# Mutating a minibinder against an AlpA family phage regulatory protein

The target is a bacterial AlpA family phage regulatory protein, or possibly one domain of it.

Target sequence: MPAQILQGLKEIGDYLGLQHVVDERHLVLSWISREGLPAKRLGGRWCAEVNELEAWWVSRRAAGAADSLSKPRGQS

The binder is a helical minibinder of 80 residues.

Starting sequence: MSQSLKELEREIVEDMFADGDISEKERKAYLKSLEEGPDAARKFERFFFLVVGYNPKMAKNERKYGPKLLRAVDAYLAAQ

The two are predicted to dock like this:
Amino acid sequence: MPAQILQGLKEIGDYLGLQHVVDERHLVLSWISREGLPAKRLGGRWCAEVNELEAWWVSRRAAGAADSLSKPRGQS
Amino acid sequence: MSQSLKELEREIVEDMFADGDISEKERKAYLKSLEEGPDAARKFERFFFLVVGYNPKMAKNERKYGPKLLRAVDAYLAAQ
Repeated sequence: MPAQILQGLKEIGDYLGLQHVVDERHLVLSWISREGLPAKRLGGRWCAEVNELEAWWVSRRAAGAADSLSKPRGQS
Repeated sequence: MSQSLKELEREIVEDMFADGDISEKERKAYLKSLEEGPDAARKFERFFFLVVGYNPKMAKNERKYGPKLLRAVDAYLAAQ
């Protein structure tokens, strides 16, 4: 199947479940710069491929106890 | 008899609001979206784990709810 391309910070955020967050675009931009969210600027617009985004957030979910996060984390 | 995914998601949203992590407007909107089936479940899971990872204030909620949410979403989708 052809890859689906999301265009703009809002489309990326909506895919990630942030559609009701007031600072949605700011969060997505922060993820791109700080957390390696796989997006690229194409002509001044942030674009992300859905399969890459899916792999990225699944990796964060699966590695929840991992040291790679910059925040302390416990599991119970 | 088991807690449904929607019941857990509502509990999480209410706890985040009580902790000041989301506004009343955000609380209301997320509670409304819990009605949308499998896509809503996946979006809520992304929202929870991504927002918790961004905001240190939410680390308590990740420890409290993270494992429960993972299992509840997996069980819900498997039963669909």

The site on the target includes a helix end and its adjoining loop (D14 to V21), the hydrophobic helix residues L27, W31, W56 and W57, and the charged residues E54, R60, R61 and K71. The starting binder meets it mainly through helix 3, with helix 2 beside the loop and helix 4 near target R61.

All structures and binding effects described here are computed predictions rather than measurements. Each mutant is made from, and compared with, the template, meaning the best design so far. Mutations are always in the binder.

## Helix 4, away from the contact surface

The first mutant is N61H/A75E. Both positions are in helix 4, and neither original residue keeps a steady contact with the target. Note re N61H/A75E: predicted affinity stays about the same, and the starting design remains the template.

The new residues make no lasting contact either. Elsewhere, binder L70 gains a backbone hydrogen bond to target R61 and packs against target A65, while binder D74 forms a salt bridge with the same arginine. Binder Y30 loses its hydrogen bond to target G17, and binder F49 comes off target R61. These changes may roughly cancel.

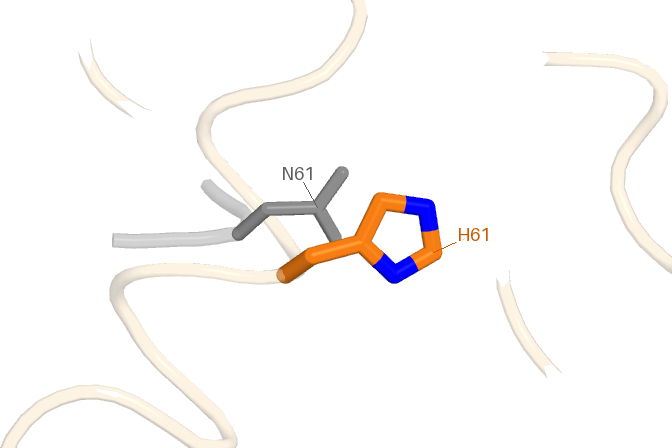
N61H, with the old side chain in gray and the new one in orange; target residues, blue in close-ups, are too distant to be drawn here. The close-ups each come from a single predicted structure, whose polar contacts are dashed; the text follows the consensus of the predictions, so the two can differ.

## Helix 3 and its neighbors

F47H/F49Q replaces two phenylalanines in helix 3. F47 rests on target G17 and V21 and shares a backbone hydrogen bond with target L16, while F49 lies against target R61. Per the model, binding moves sharply downward relative to the template.

The mutant cannot be placed reliably on the target. Two more polar side chains probably weaken hydrophobic packing, though their separate effects are unknown.

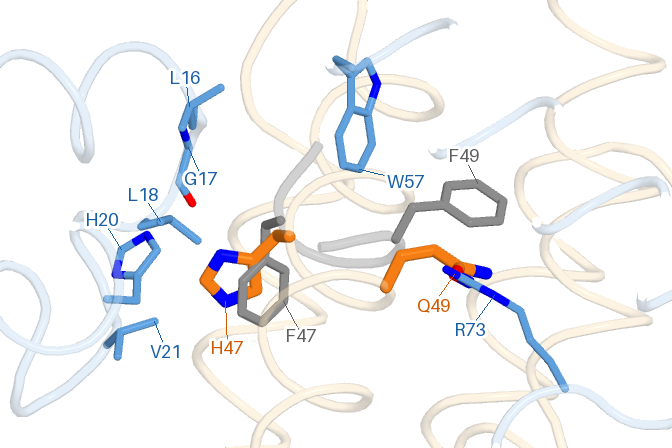
F47H/F49Q with target L16, G17, L18, H20, V21, W57 and R73.

In F49G/E62K, F49 gives up the ring that meets target R61, and E62, a helix 4 residue that only grazes target G64, reverses its charge. Think of this pair as a downgrade to predicted binding.

No dependable complex emerges. Glycine offers no side chain for packing and tends to loosen helices, making it a plausible cause, but E62K may contribute.

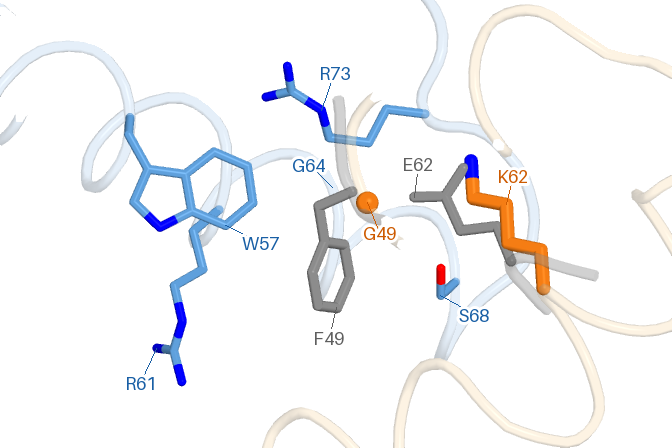
F49G/E62K with target W57, R61, G64, S68 and R73.

K43N/G53A changes two more helix 3 positions. K43 leans on target G17, and the backbone of G53 hydrogen-bonds to target K71. Note re K43N/G53A: modelled affinity weakens greatly.

The bound arrangement is uncertain. Asparagine may be too short to reach across the loop as lysine does, or position 53 may need glycine's small size and backbone freedom.

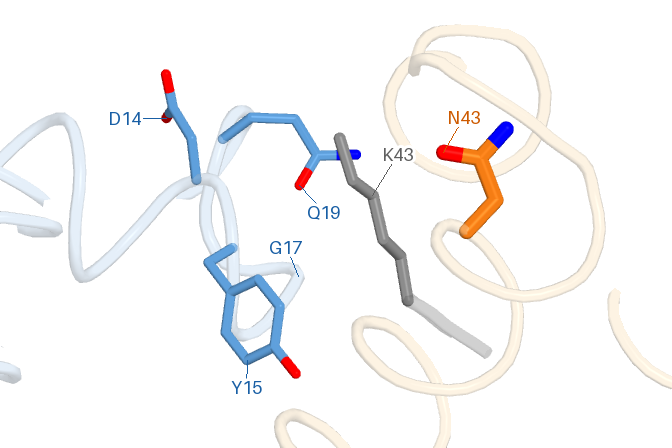
K43N, with the mutant laid onto the template's pose, beside target D14, Y15, G17 and Q19.

Next is E45L/R63Y. E45, in helix 3, packs against target W57 and forms a salt bridge with target R61; R63, in helix 4, has no regular partner on the target. Computed binding falls far below the template's.

There is no trustworthy pose to inspect. Leucine cannot keep the salt bridge, and replacing two charged residues with more hydrophobic ones could disturb the binder's surface, but this mutant cannot distinguish those explanations.

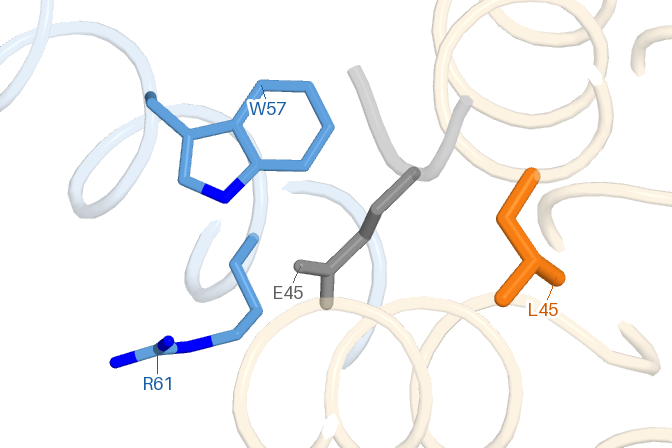
E45L with target W57 and R61.

L50R/G53Y alters the far end of helix 3. L50 sits among target L16, W31, W56 and R60, and G53 makes the backbone bond to target K71. Think of L50R/G53Y as a large downgrade to expected binding.

The model finds no convincing placement. Arginine would bring a charge into a largely hydrophobic pocket, next to the like charge of target R60, and tyrosine may crowd the space around position 53. Either could be costly.

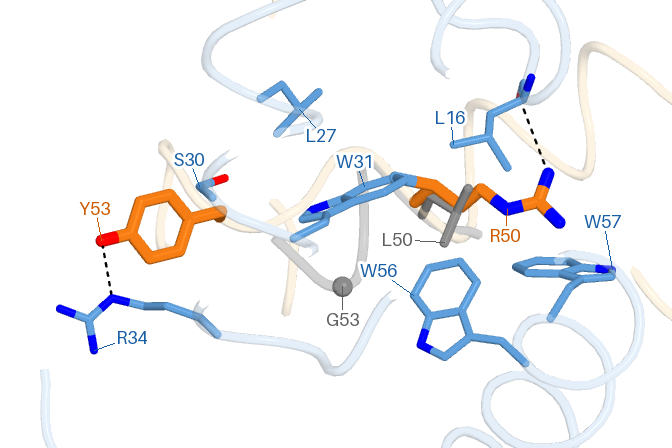
L50R/G53Y with target L16, L27, S30, W31, R34, W56 and W57.

Y30S/F47L changes two rings facing the target loop. Y30, in helix 2, hydrogen-bonds to the backbone of target G17 and touches target H20 and V21; F47 covers target G17 and V21. Note re Y30S/F47L: predicted affinity is much weaker.

The binder has no well-defined position on the target. The two smaller side chains probably leave the loop poorly covered, even though leucine is still hydrophobic.

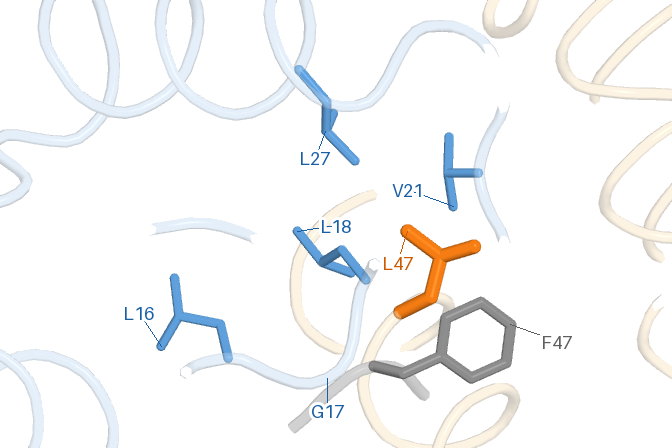
F47L with target L16, G17, L18, V21 and L27.

## Helix 4 and the end of helix 3

A75E now appears alone, replacing a helix 4 alanine that has no steady target contact. Per the model, binding moves upward, and this mutant becomes the template.

E75 makes no steady contact either, so the contacts do not explain the gain. An effect on helix stability or overall charge is possible. The same mutation gave no clear gain alongside N61H, which suggests that context matters.

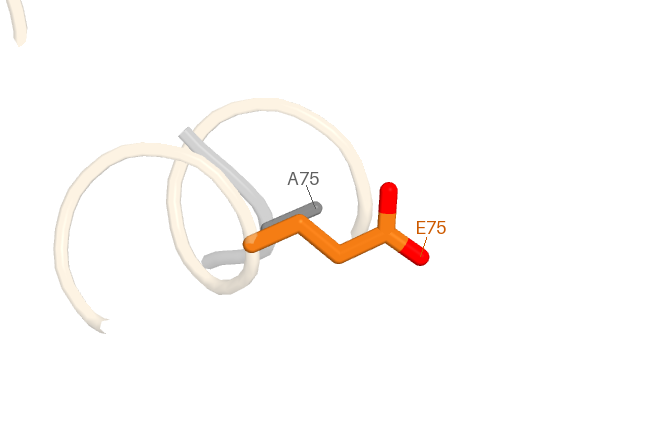
A75E, with no target residue near enough to be drawn.

Y54Q changes a helix 3 tyrosine that, in the current template, lies against target L27, W31 and E35 and hydrogen-bonds to target S30. Think of Y54Q as a downgrade to modelled binding; the template keeps Y54.

Q54 holds none of those contacts, and binder E26 loses its hold on target V21 and V22. New polar links, from binder K43 to target D14 and from binder L70 and D74 to target R61, apparently fail to compensate. The broad aromatic ring likely suits this surface better than a flexible amide.

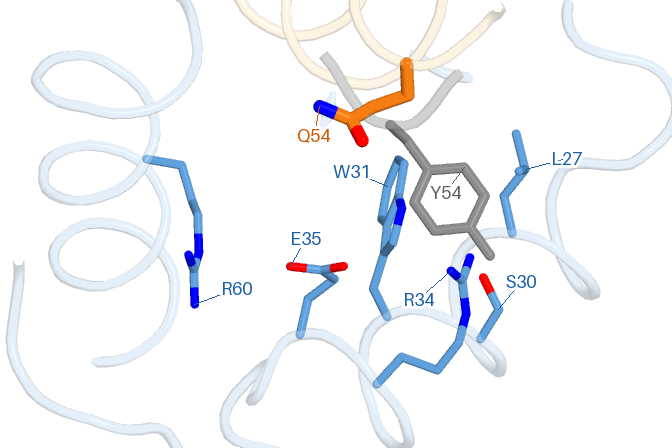
Y54Q with target L27, S30, W31, R34, E35 and R60.

## The target loop and the surface around target W57

Y30F/E45K removes the hydroxyl from Y30, which contacts target G17, H20 and V21, and reverses the charge of E45, the partner of target W57 and R61. Note re Y30F/E45K: expected affinity is essentially unchanged, and the template stays as it is.

F30 retains packing against target H20, K45 still lies on target W57, and binder Y54 picks up target G64. Both the hydrogen bond from position 30 and the salt bridge from position 45 seem dispensable here, perhaps because a ring and a long side chain remain to pack. Salt-bridge loss alone is thus an unlikely explanation for E45L/R63Y.

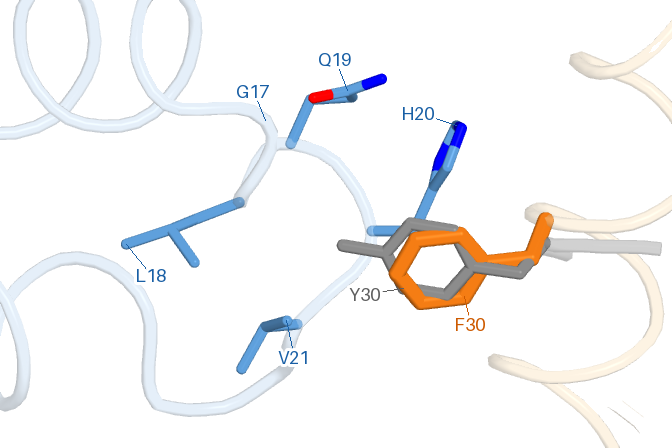
Y30F with target G17, L18, Q19, H20 and V21.

K43Q/R46P returns to helix 3, where K43 touches target G17. R46 packs against target Y15, L16 and W57, hydrogen-bonds to the backbone of that Y15, and forms a salt bridge with target E54. Per the model, binding drops steeply.

No reliable bound structure results. Proline cannot reproduce the arginine's interactions and tends to break helices, so it is the likelier cause, although K43Q is not tested separately.

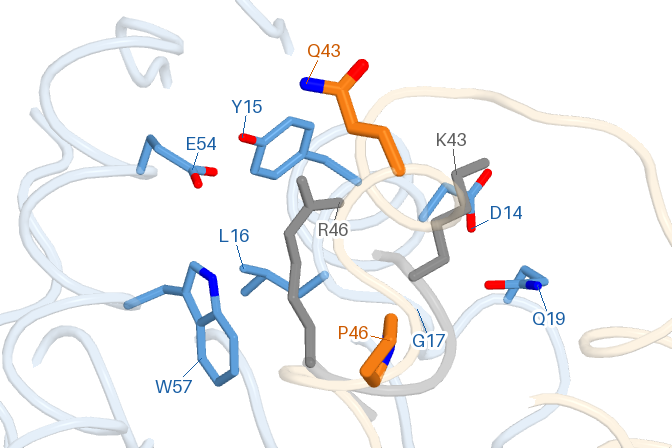
K43Q/R46P, with the mutant laid onto the template's pose, near target D14, Y15, L16, G17, Q19, E54 and W57.

In E26H/F49D, the helix 2 glutamate being replaced touches target V21 and V22 and bonds to the latter's backbone. F49 rests on target W57 and R61 in this template. Think of the pair as a major downgrade to predicted binding.

The docking is too uncertain to assign contacts. Aspartate might pair with an arginine, but it is a poor substitute for a nonpolar surface against tryptophan. Losing E26 could add to the cost.

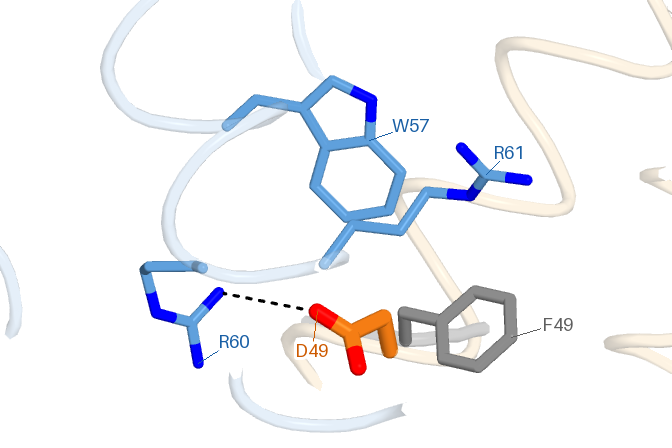
F49D with target W57, R60 and R61.

A40G removes a methyl group early in helix 3, at a position without persistent target contact. Note re A40G: computed affinity weakens substantially.

G40 also stays off the target. Binder E26 loses packing against target V21 and V22, and binder Y30 against target V21, although binder D74 gains a salt bridge to target R61. Glycine may alter how the binder's helices sit together in this template, but the contacts offer no direct explanation.

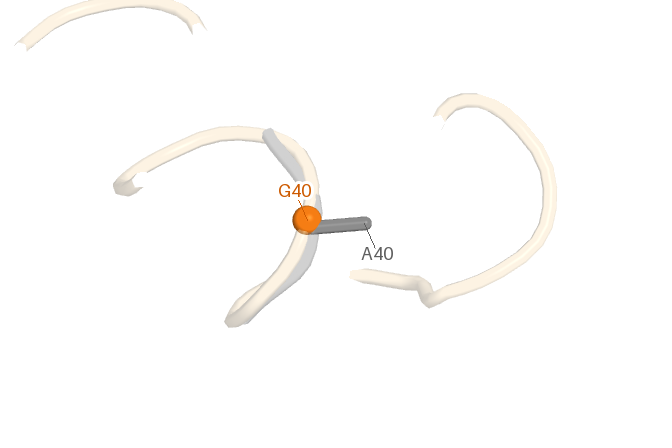
A40G, with no target residue within drawing distance.

E45D/R46M shortens the acid that meets target W57 and R61 and replaces the arginine that meets target Y15, L16, E54 and W57. Relative to the template, modelled binding moves far downward.

The prediction does not settle on a pose. Methionine is long but lacks arginine's charge and side-chain hydrogen-bond donors, while aspartate has less reach and favors helices less than glutamate. Both may matter.

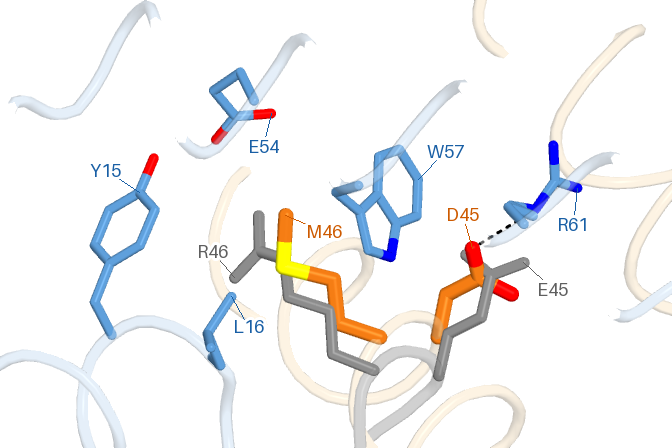
E45D/R46M with target Y15, L16, E54, W57 and R61.

R46F changes that arginine alone, placing a ring where it contacts target Y15, L16, E54 and W57. Think of R46F as a severe downgrade to expected binding.

Again no credible complex emerges, and here a single mutation is responsible. Hydrophobic bulk seems insufficient despite the aromatic neighbors. Arginine probably fits because it combines packing with a charged, hydrogen-bonding tip.

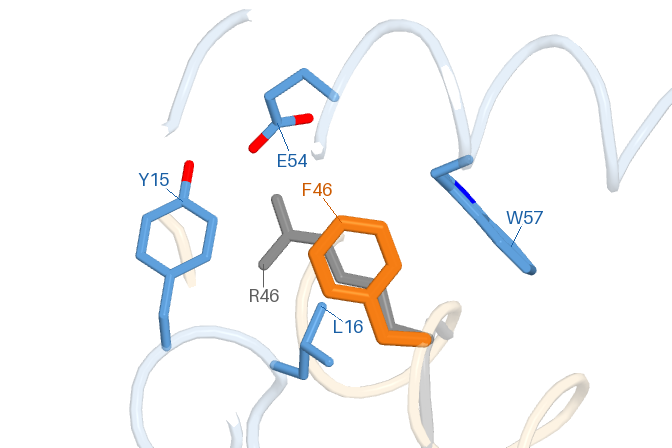
R46F with target Y15, L16, E54 and W57.

F49I/N61H puts a branched aliphatic residue in place of the ring on target W57 and R61, and changes the non-contacting N61 in helix 4. Note re F49I/N61H: predicted affinity improves, and both mutations join A75E in the template.

I49 packs against target W57, while H61 has no steady contact. Binder R42 gains a salt bridge to target E54, binder K43 a hydrogen bond to the backbone of target D14, and binder L70 a backbone bond to target R61. Binder E26 releases target V21 and V22. Given the glutamine, glycine and aspartate mutants, position 49 appears to need a hydrophobic side chain, though not a ring. The gain cannot be assigned to either mutation alone.

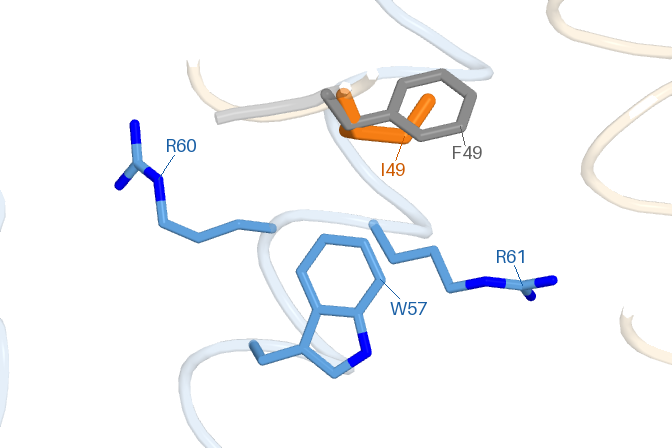
F49I with target W57, R60 and R61.

A40G/F47W combines glycine at the non-contacting position 40 with a larger ring in place of F47, which covers target G17 and V21. Per the model, binding moves upward, and both mutations are carried forward.

W47 lies against target G17, and G40 still has no steady contact. The links from binder R42 to target E54 and from binder K43 to target D14 disappear, so the contacts do not readily explain the gain. A broad indole may suit the exposed backbone at a target glycine. A40G alone was strongly unfavorable, which points toward F47W, but the template has since changed and tryptophan is never tested by itself.

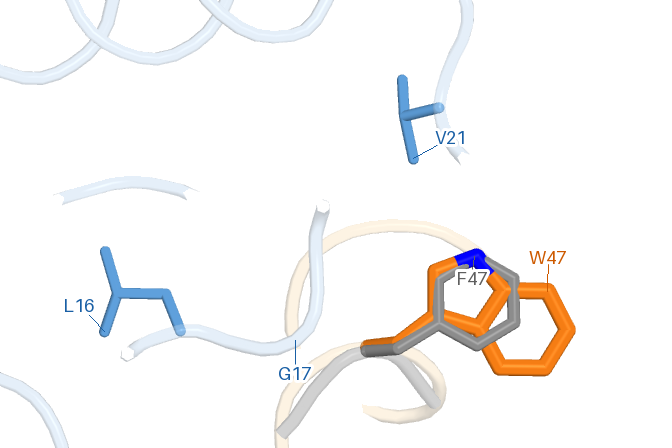
F47W with target L16, G17 and V21.

## The whole interface

The best design overall carries A40G/F47W/F49I/N61H/A75E. It is predicted to bind far better than the starting design, and its interface is modelled with confidence.

Final sequence: MSQSLKELEREIVEDMFADGDISEKERKAYLKSLEEGPDGARKFERWFILVVGYNPKMAKHERKYGPKLLRAVDEYLAAQ

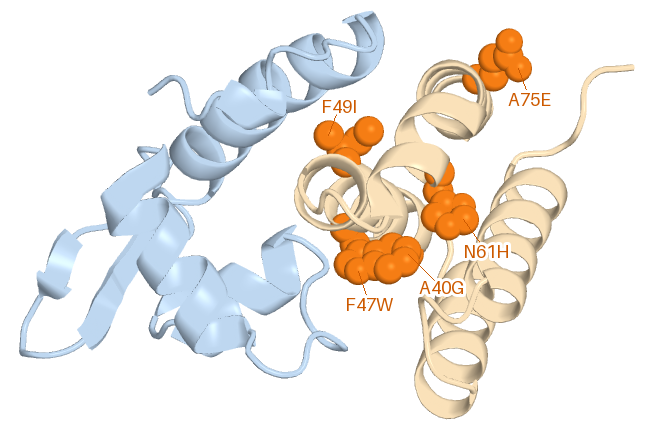
The final complex, with the target in pale blue, the binder in pale orange and side chains that differ from the start as orange spheres.

The predictions favor an interface carried by binder helix 3. The clearest preference is for arginine at position 46, which packs against target Y15, L16 and W57, hydrogen-bonds to target Y15 and pairs with target E54. Around it, they favor a large aromatic at 47 over target G17, a hydrophobic residue at 49 against target W57, and leucine at 50 among target L16, W31, W56, W57 and R60, although these three preferences rest on paired mutations. Tyrosine is preferred to glutamine at binder position 54, where its final partners are target R60 and K71.

At the edges, a ring at binder position 30 covers target H20, and binder L70 and D74 engage target R61. Binder position 45 appears to accept a long side chain of either charge against target W57. Positions without direct contact also count, as A75E and A40G show, and their effects seem to depend on the surrounding sequence.

The predictions argue against replacing binder R46, putting polar residues or glycine at 49, introducing charge at 50 together with bulk at 53, shrinking both rings at 30 and 47, or adopting A40G on its own.